# Fitting an antibody Fv to an HNH endonuclease

The site on this HNH endonuclease from Aurantimonadaceae posed a mixed chemical problem. Much of it lay in loops, where prolines and a tryptophan sat among acidic side chains and exposed peptide groups. A binder had to cover the nonpolar surfaces without leaving their polar neighbours short of partners.

Target sequence: MARKNRDESWLADEEAERAPPEPCWLCGRPLGKTVDRFHPIPKSRGGKDTVPVHPICRETIDANFTASELVRHAESGTPLTDNETVARFVKWVSGKPADFHSATKTGR

Starting Fv: VH: EVQLVQSGAEVKKPGSSVKVSCKASGGSFKIYGMSWVRQAPGQGLEWMGGIFPLNGKTNYAQKFQGRVTITADESTSTAYMELSSLRSEDTAVYYCARSWNMYTPEPFTSWGQGTLVTVSS VL: NFMLTQPHSVSESPGKTVTISCTRSSGSIDNEFLYWYQQRPGSAPTTVIYRGSIRPSGVPDRFSGSIDSSSNSASLTISGLKTEDEADYYCQSWDTSTKTVVFGGGTKLTVL

In silico complex, binder last:
């Protein structure tokens, strides 16, 4: 995408005020500047829909679920937060800024 | 951005049924919950029930059990709420509202414009 | 089942601060499932607080939410009141045992 130059108008902040209204699909916090797209039903299993997530939330999902597990959650309607590690993660980030990312996180 | 557009206002007789539609556009349909919330004139918000279109599961408020049926048609990205055995106290504005995820029919991130249903003899 | 109880109405002058309470009747109040909605006359509601204290994009920072476990209640606080804040406000929670949505009765905010 070509870079969009904002006019130098000091009153032109409407687009910042109208940032995507949807929260992160995993944690519910507002989305920040960096947004990943996640397939709740994996592409390898025929999933066509994507949802917005924070990068750190995407990493957490990737680290804790196989494709088969994601399909079972979708089919049964059970939240990913039934996984205790993911539930603890969501609680931990609940007060963090939208673009928060832990610099000390390693691996999955 | 998701937009929810509902069917137009209706005037109904007591004892009849009404079916209100809610068409979603601008985003995914089947992987988010959809709820129906009503508001009688001068009154508060009252949740009626919701559906998760991916698997068709529904949950209904006890007050409406047996009278409300919520369905979804993925091919048209449209949810429906049908309320039967209408009474004058069912006069209200009926809203559809989309949840933020696929697990529960709440909290709501987008709301339809509302559909006024008037029940009078 | 539980109920969420709100004051029927509150009023305050422009520039001042108001707090709207939401008390849960049974079971512990939980910020994971606590939300606030603003509804202006003639309009659909909009969300002003997620999960007890998180503001969606576009909601002014003068809106804040908190939980008080000792009184089993949540609060919506609006500082620097503006006339545009005049609206009805609803708290809402999720009953995990019955899988149902519970709204508070609503609070009419008048800005005098």
């Amino acid at each position: 995408m070509a870079r969009k130059n904002r006019d130098e108008s000091w009153l032109a902040d409407e687009e910042a005020e109208r940032a995507p209204p949807e929260p992160c699909w995993l944690c519910g916090r507002p989305l920040g500047k960096t947004v990943d797209r996640f397939h709740p039903i994996p592409k390898s299993r025929g999933g066509k829909d994507t949802v917005p997530v924070h990068p750190i939330c995407r990493e957490t999902i990737d680290a804790n679920f196989t494709a088969s597990e994601l399909v079972r959650h979708a089919e049964s309607g059970t939240p990913l937060t039934d996984n205790e590690t993911v539930a603890r993660f969501v609680k931990w980030v609940s007060g963090k800024p939208a673009d928060f990312h832990s610099a000390t996180k390693t691996g999955r | 951005e998701v937009q929810l557009v509902q069917s137009g206002a209706e005037v109904k007789k007591p004892g009849s049924s009404v079916k209100v539609s809610c068409k979603a556009s601008g985003g995914s349909f089947k992987i988010y919950g959809m709820s129906w919330v009503r508001q009688a004139p001068g009154q508060g918000l009252e949740w009626m029930g919701g559906i998760f279109p991916l698997n068709g599961k529904t949950n209904y408020a006890q007050k409406f059990q047996g009278r409300v049926t919520i369905t979804a048609d993925e091919s048209t990205s449209t949810a429906y709420m049908e309320l039967s055995s209408l009474r004058s106290e069912d006069t209200a504005v009926y809203y559809c509202a989309r949840s933020w995820n696929m697990y529960t029919p709440e909290p709501f991130t987008s709301w339809g414009q509302g559909t006024l249903v008037t029940v009078s003899s | 089942n539980f109920m969420l109880t709100q004051p029927h109405s509150v009023s305050e002058s422009p520039g001042k601060t108001v707090t709207i309470s939401c008390t849960r009747s049974s079971g512990s109040i939980d910020n994971e499932f606590l939300y606030w909605y603003q509804q202006r006359p003639g309009s659909a509601p909009t969300t002003v607080i997620y999960r007890g204290s998180i503001r969606p994009s576009g909601v002014p920072d003068r809106f804040s939410g908190s939980i008080d476990s000792s009184s089993n209640s949540a609060s919506l606080t609006i500082s620097g009141l503006k006339t545009e804040d005049e609206a009805d406000y609803y708290c809402q929670s999720w009953d995990t045992s019955t899988k149902t949505v519970v709204f508070g009765g609503g609070t009419k905010l008048t800005v005098l």

None of these binders was made or assayed, and all structures and outcomes were computed. Binder residues carry the label HC (heavy chain) or LC (light chain) and are numbered sequentially along each chain, not by an antibody scheme. Each candidate was built from the best design so far, the incumbent, and compared with it.

## HC P53I and HC P107E

The first candidate replaced prolines in CDR-H2 and CDR-H3, neither of which had steady contact with the target. On this prediction, the pair would make binding far weaker, and it was discarded.

The complex could not be modelled reliably, so contacts offered no explanation. Proline restricts the backbone, and either residue may have helped to shape its loop.

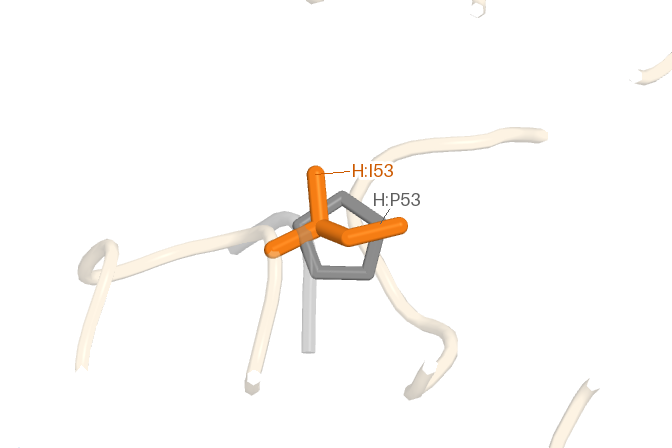
HC P53I is shown with the old side chain gray and the new one orange; target residues, blue in other close-ups, are too distant to appear. Throughout, dashed lines are the polar contacts of just the one model drawn; the text counts only contacts that most of the models share.

## HC S28Y and HC K57H

HC S28 in CDR-H1 lay against target D49 and hydrogen-bonded to it, while HC K57 in CDR-H2 bonded to the backbone of target S76. Predicted affinity went down with tyrosine and histidine in their places, and the starting design remained the incumbent.

Again, the binder's placement was uncertain. A much bulkier residue at HC 28 or a shorter one at HC 57 could have disrupted those bonds.

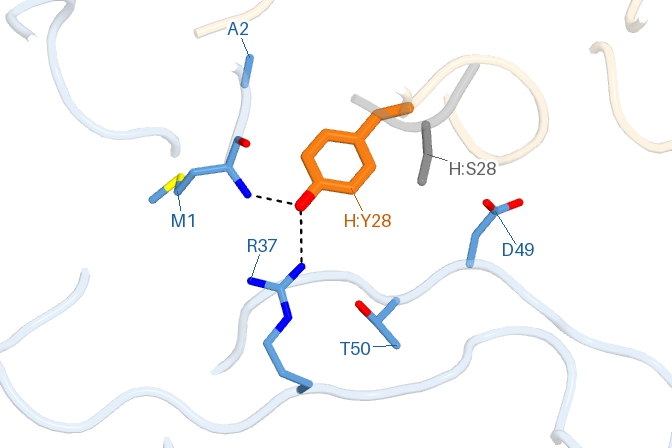
HC S28Y is shown with target M1, A2, R37, D49 and T50.

## HC Y103S and LC R51V

HC Y103 in CDR-H3 rested on target W25, T78 and P79, and LC R51 in CDR-L2 hydrogen-bonded to the backbone of target C27. Incorporating both replacements was expected to reduce affinity, so neither was kept.

Serine still met target T78 and P79 but lost W25, and valine only grazed target C27 and S94. Contacts also shifted elsewhere, with HC S28 releasing target D49. The missing ring or the missing hydrogen bonds could account for the decline.

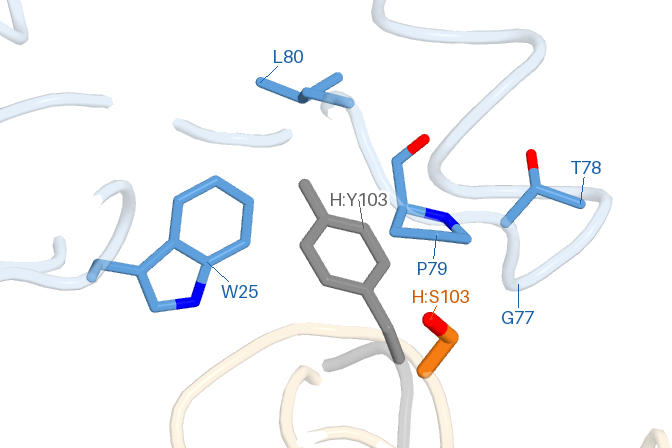
HC Y103S is shown with target W25 and G77 through L80.

## HC K30R and HC N101V

HC K30 in CDR-H1 scarcely reached target D49, and HC N101 in CDR-H3 only brushed target W25. As modelled, these replacements would make binding stronger, and the candidate became the incumbent.

The binder shifted on the target. Arginine formed a salt bridge with target D49, while valine lay lightly along the loop around target W25. Its neighbour HC M102 gained a backbone-to-backbone hydrogen bond with target W25 and packing against target L80 and T81. In exchange, HC R98 lost its salt bridge to target E22, and HC W100 left target W25 and L26. The new charge pair and the reseated loop were both plausible causes, but their shares could not be separated.

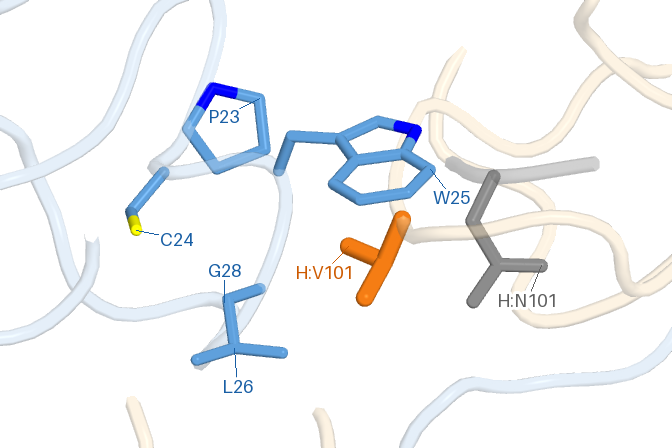
HC N101V is shown with target P23 through L26 and G28, with the old binder laid onto the new pose.

## HC S28N

HC S28 still touched and hydrogen-bonded to target D49. With asparagine there, computed affinity fell, and serine was retained.

Asparagine made the same kinds of contact with the same residue, so the contacts did not explain the loss.

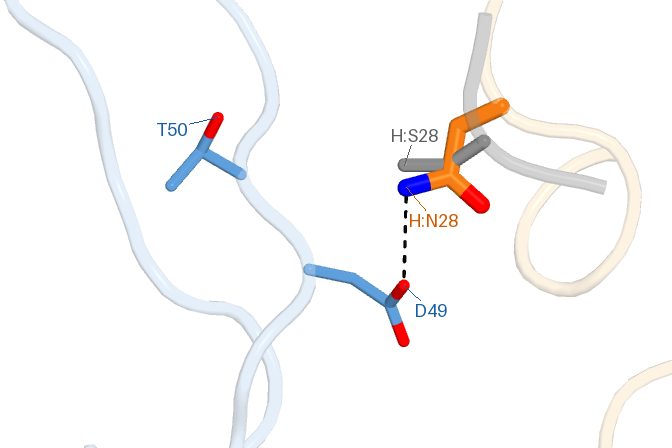
HC S28N is shown beside target D49 and T50.

## HC L54I and LC E32S

HC L54 in CDR-H2 sat against target A74, and LC E32 in CDR-L1 hydrogen-bonded to target T81. Introducing isoleucine and serine was predicted to lower affinity, and the incumbent stood.

Isoleucine only skimmed target I41 and A74, and serine made no lasting contact. HC Y32 also lost a hydrogen bond to target E22, and LC Y50 its packing against target G28. Both new side chains probably had too little reach, although neither was examined alone.

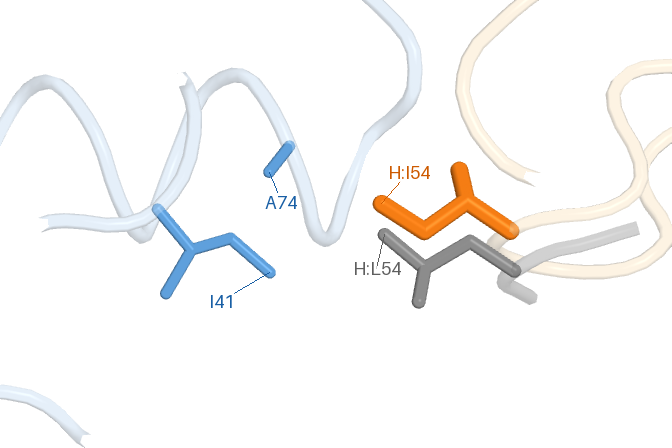
HC L54I is shown with target I41 and A74.

## HC I31V and HC W100G

HC I31 in CDR-H1 leaned on target D49, while HC W100 in CDR-H3 covered target E22 and P23. By this calculation, the two smaller residues would strengthen binding, and both were carried forward.

Valine met target P40 as well as D49, whereas glycine made only glancing contact. HC R98 recovered its salt bridge with target E22, which HC Y32 released, and HC T109 settled against target P23. HC S28 moved its hydrogen bond from target D49 to the backbone of T50. Removing the indole may have opened target E22 and P23 to better partners, though the valine could also have contributed.

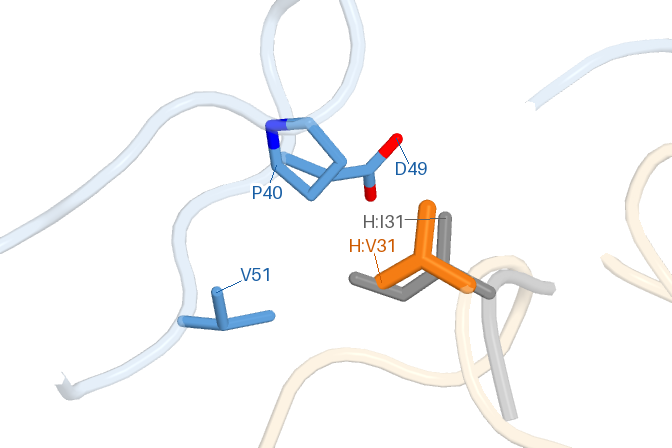
HC I31V is shown with target P40, D49 and V51.

## HC F52Y

HC F52 in CDR-H2 lay against target G77. Predicted affinity went up with tyrosine in its place, making this candidate the incumbent.

Tyrosine kept that contact, extended its packing to target A74 and hydrogen-bonded to the A74 backbone. Because the two side chains differ only by a hydroxyl, that bond was the likely source of the gain, apparently outweighing lost packing between HC L54 and target I41.

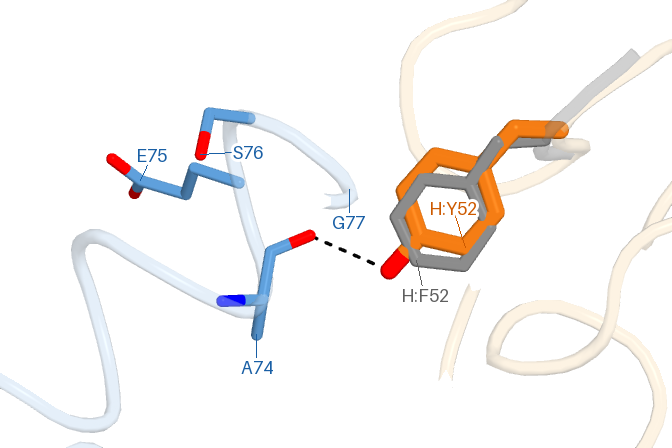
HC F52Y is shown with target A74 through G77.

## HC L54I and HC M102F

HC L54 now only brushed target I41, A74 and E75. HC M102 bonded through its backbone to target W25 and nestled among W25, L26, P79, L80 and T81. Incorporating the pair was expected to reduce affinity, and it was set aside.

Isoleucine gained packing against target A74. Phenylalanine kept the backbone-to-backbone bond but lost other hydrogen bonding to target W25 and the contact with L80. A rigid ring may have fitted this uneven surface less well than flexible methionine.

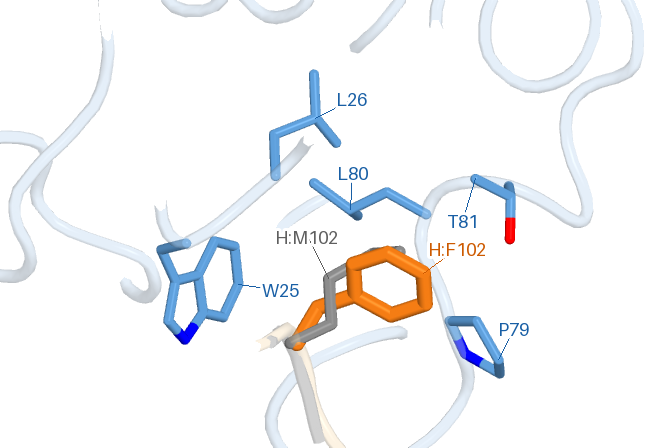
HC M102F is shown with target W25, L26, P79, L80 and T81.

## HC Y52I and HC M102F

HC Y52 engaged target A74 and G77, while HC M102 spanned the patch between target W25 and T81. On this prediction, replacing both would make binding much weaker, so the incumbent was unchanged.

Isoleucine lost the hydrogen bond and hardly reached target G77. Phenylalanine made the same contacts as in the preceding candidate, which suggested that losing the tyrosine caused the steeper fall.

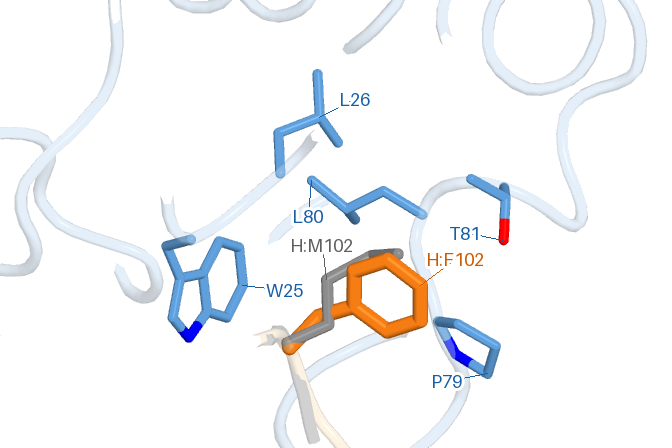
HC M102F is drawn among target W25, L26 and P79 through T81.

## HC R30G and HC Y52F

HC R30 formed a salt bridge with target D49, and HC Y52 bonded to the backbone of target A74. Computed affinity dropped sharply with glycine and phenylalanine, and neither was adopted.

Both polar interactions disappeared, leaving phenylalanine against target G77 alone. The fall exceeded the earlier gain from HC F52Y, suggesting that the arginine mattered too.

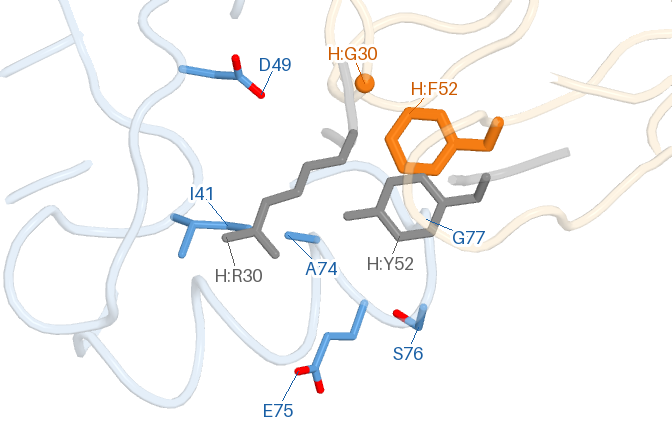
HC Y52F and HC R30G are shown with target I41, D49 and A74 through G77.

## LC I54S

LC I54 in CDR-L2 rested on target S94. As modelled, serine would leave binding about the same, and the incumbent was kept.

Serine merely grazed target G95, and the framework residue HC V2 lost contact with target E22. The isoleucine's packing appeared to contribute little.

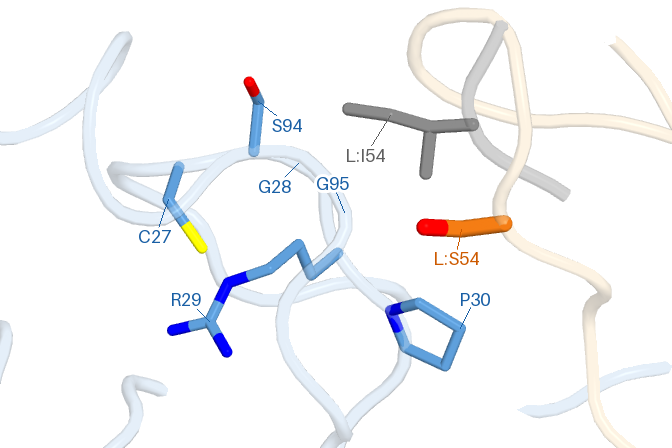
LC I54S is shown with target C27 through P30, S94 and G95.

## LC I54Q

The same isoleucine, lying against target S94, was next replaced by glutamine. Predicted affinity was essentially flat, and the replacement was not carried forward.

Glutamine met target P30 instead. LC Y50 gained packing there and a hydrogen bond to the backbone of target P21, and LC R51 reached target G28, while HC V2 again left target E22. This region seemed to allow several arrangements of similar worth.

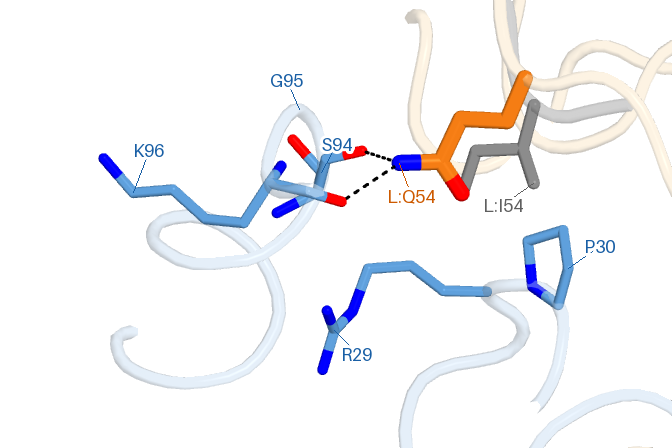
LC I54Q is shown with target R29, P30 and S94 through K96, with the old binder laid onto the new pose.

## LC R51K

LC R51 hydrogen-bonded to the backbone of target C27. Incorporating lysine was not expected to alter affinity appreciably, so arginine stayed.

Lysine preserved the bond, and LC E32 gained contact with target K91. Either long, positively charged donor apparently served.

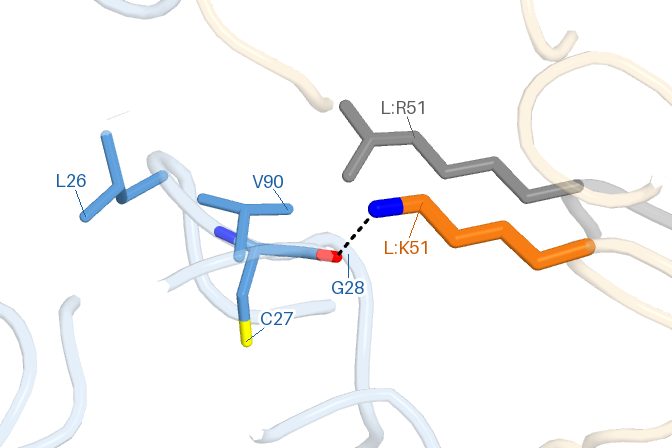
LC R51K is shown with target L26, C27, G28 and V90.

## HC G100Q

HC G100 made only faint contact with target P23, C24 and W25. By this calculation, glutamine would weaken binding, and glycine was retained.

Glutamine pressed against target P23, while HC V2 lost target E22. That loss had been tolerated in the LC 54 candidates, so it was an unlikely explanation. Together with the earlier removal of tryptophan, the result suggested that HC 100 benefited from glycine's small size or backbone freedom.

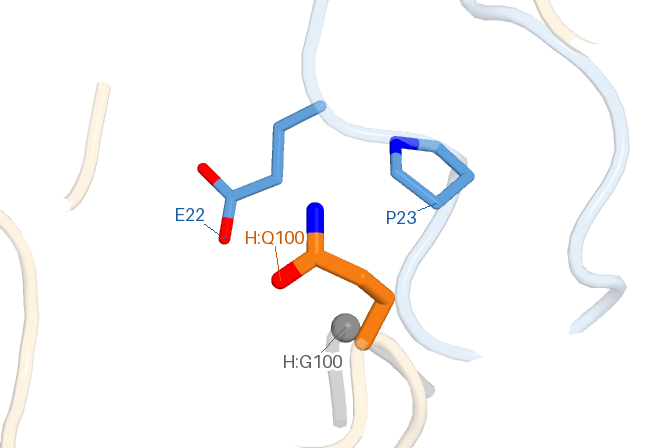
HC G100Q is shown beside target E22 and P23.

## HC V101N and HC M102F

HC V101 lightly touched the loop around target W25, where HC M102 was bonded and packed. Predicted affinity declined with asparagine and phenylalanine, and the candidate was dropped.

Asparagine also touched lightly, but phenylalanine now lacked any hydrogen bond to target W25 and kept packing only against L26 and P79. Since it had held the backbone bond when next to valine, HC V101 probably helped to position its neighbour.

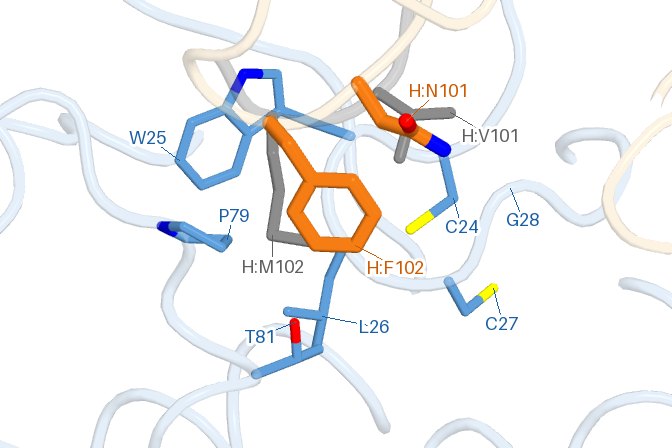
HC M102F and HC V101N are shown with target C24 through G28, P79 and T81.

## HC Y52I and HC V101N

HC Y52 held target A74 and G77, and HC V101 skirted the loop around target W25. Introducing isoleucine and asparagine was predicted to reduce affinity greatly, and the incumbent remained.

Isoleucine had no stable contact, asparagine only brushed target W25, and HC N55 lost its bond to the backbone of target E75. Although unchanged, HC M102 lost its backbone-to-backbone bond with target W25 and its packing against L26, again suggesting a positioning role for valine. New packing against target P40, I41 and V51 evidently did not compensate.

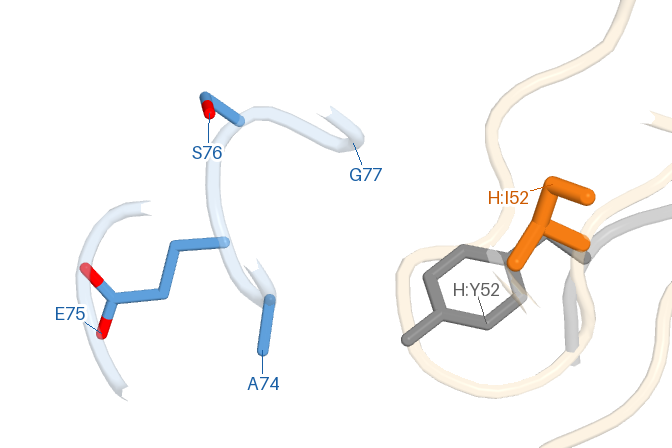
HC Y52I is shown with target A74 through G77.

## HC K30R, I31V, F52Y, W100G and N101V together

The best design carried these five HC replacements and an unchanged LC. Its interface was modelled with confidence, and its predicted binding was far stronger than that of the starting Fv.

Final Fv: VH: EVQLVQSGAEVKKPGSSVKVSCKASGGSFRVYGMSWVRQAPGQGLEWMGGIYPLNGKTNYAQKFQGRVTITADESTSTAYMELSSLRSEDTAVYYCARSGVMYTPEPFTSWGQGTLVTVSS VL: NFMLTQPHSVSESPGKTVTISCTRSSGSIDNEFLYWYQQRPGSAPTTVIYRGSIRPSGVPDRFSGSIDSSSNSASLTISGLKTEDEADYYCQSWDTSTKTVVFGGGTKLTVL

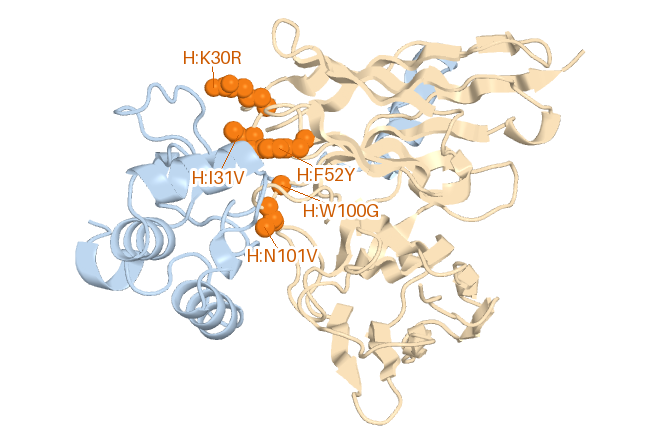
The whole final complex is shown with the target pale blue, the binder pale orange and the side chains that differ from the start as orange spheres.

The predictions favored a binder that hydrogen-bonded to the target's exposed backbone and packed closely around those bonds. The clearest case was tyrosine at HC 52, with its ring against target A74 and G77 and its hydroxyl available to the A74 backbone. In CDR-H3 they favored glycine at HC 100 and, on the evidence of paired replacements, valine at HC 101, flexible methionine at HC 102 and aromatic tyrosine at HC 103 around target W25. Arginines at HC 30 and HC 98 paired with target D49 and E22, and serine was preferred at HC 28.

CDR-L2 was more permissive in the models: LC 51 accepted arginine or lysine, and LC 54 accepted isoleucine, serine or glutamine. The predictions argued against removing the HC 52 tyrosine or enlarging HC 28 or HC 100. Less directly, because these changes came only in pairs, they also disfavored asparagine at HC 101, phenylalanine at HC 102, isoleucine at HC 54 and the joint loss of the prolines at HC 53 and HC 107.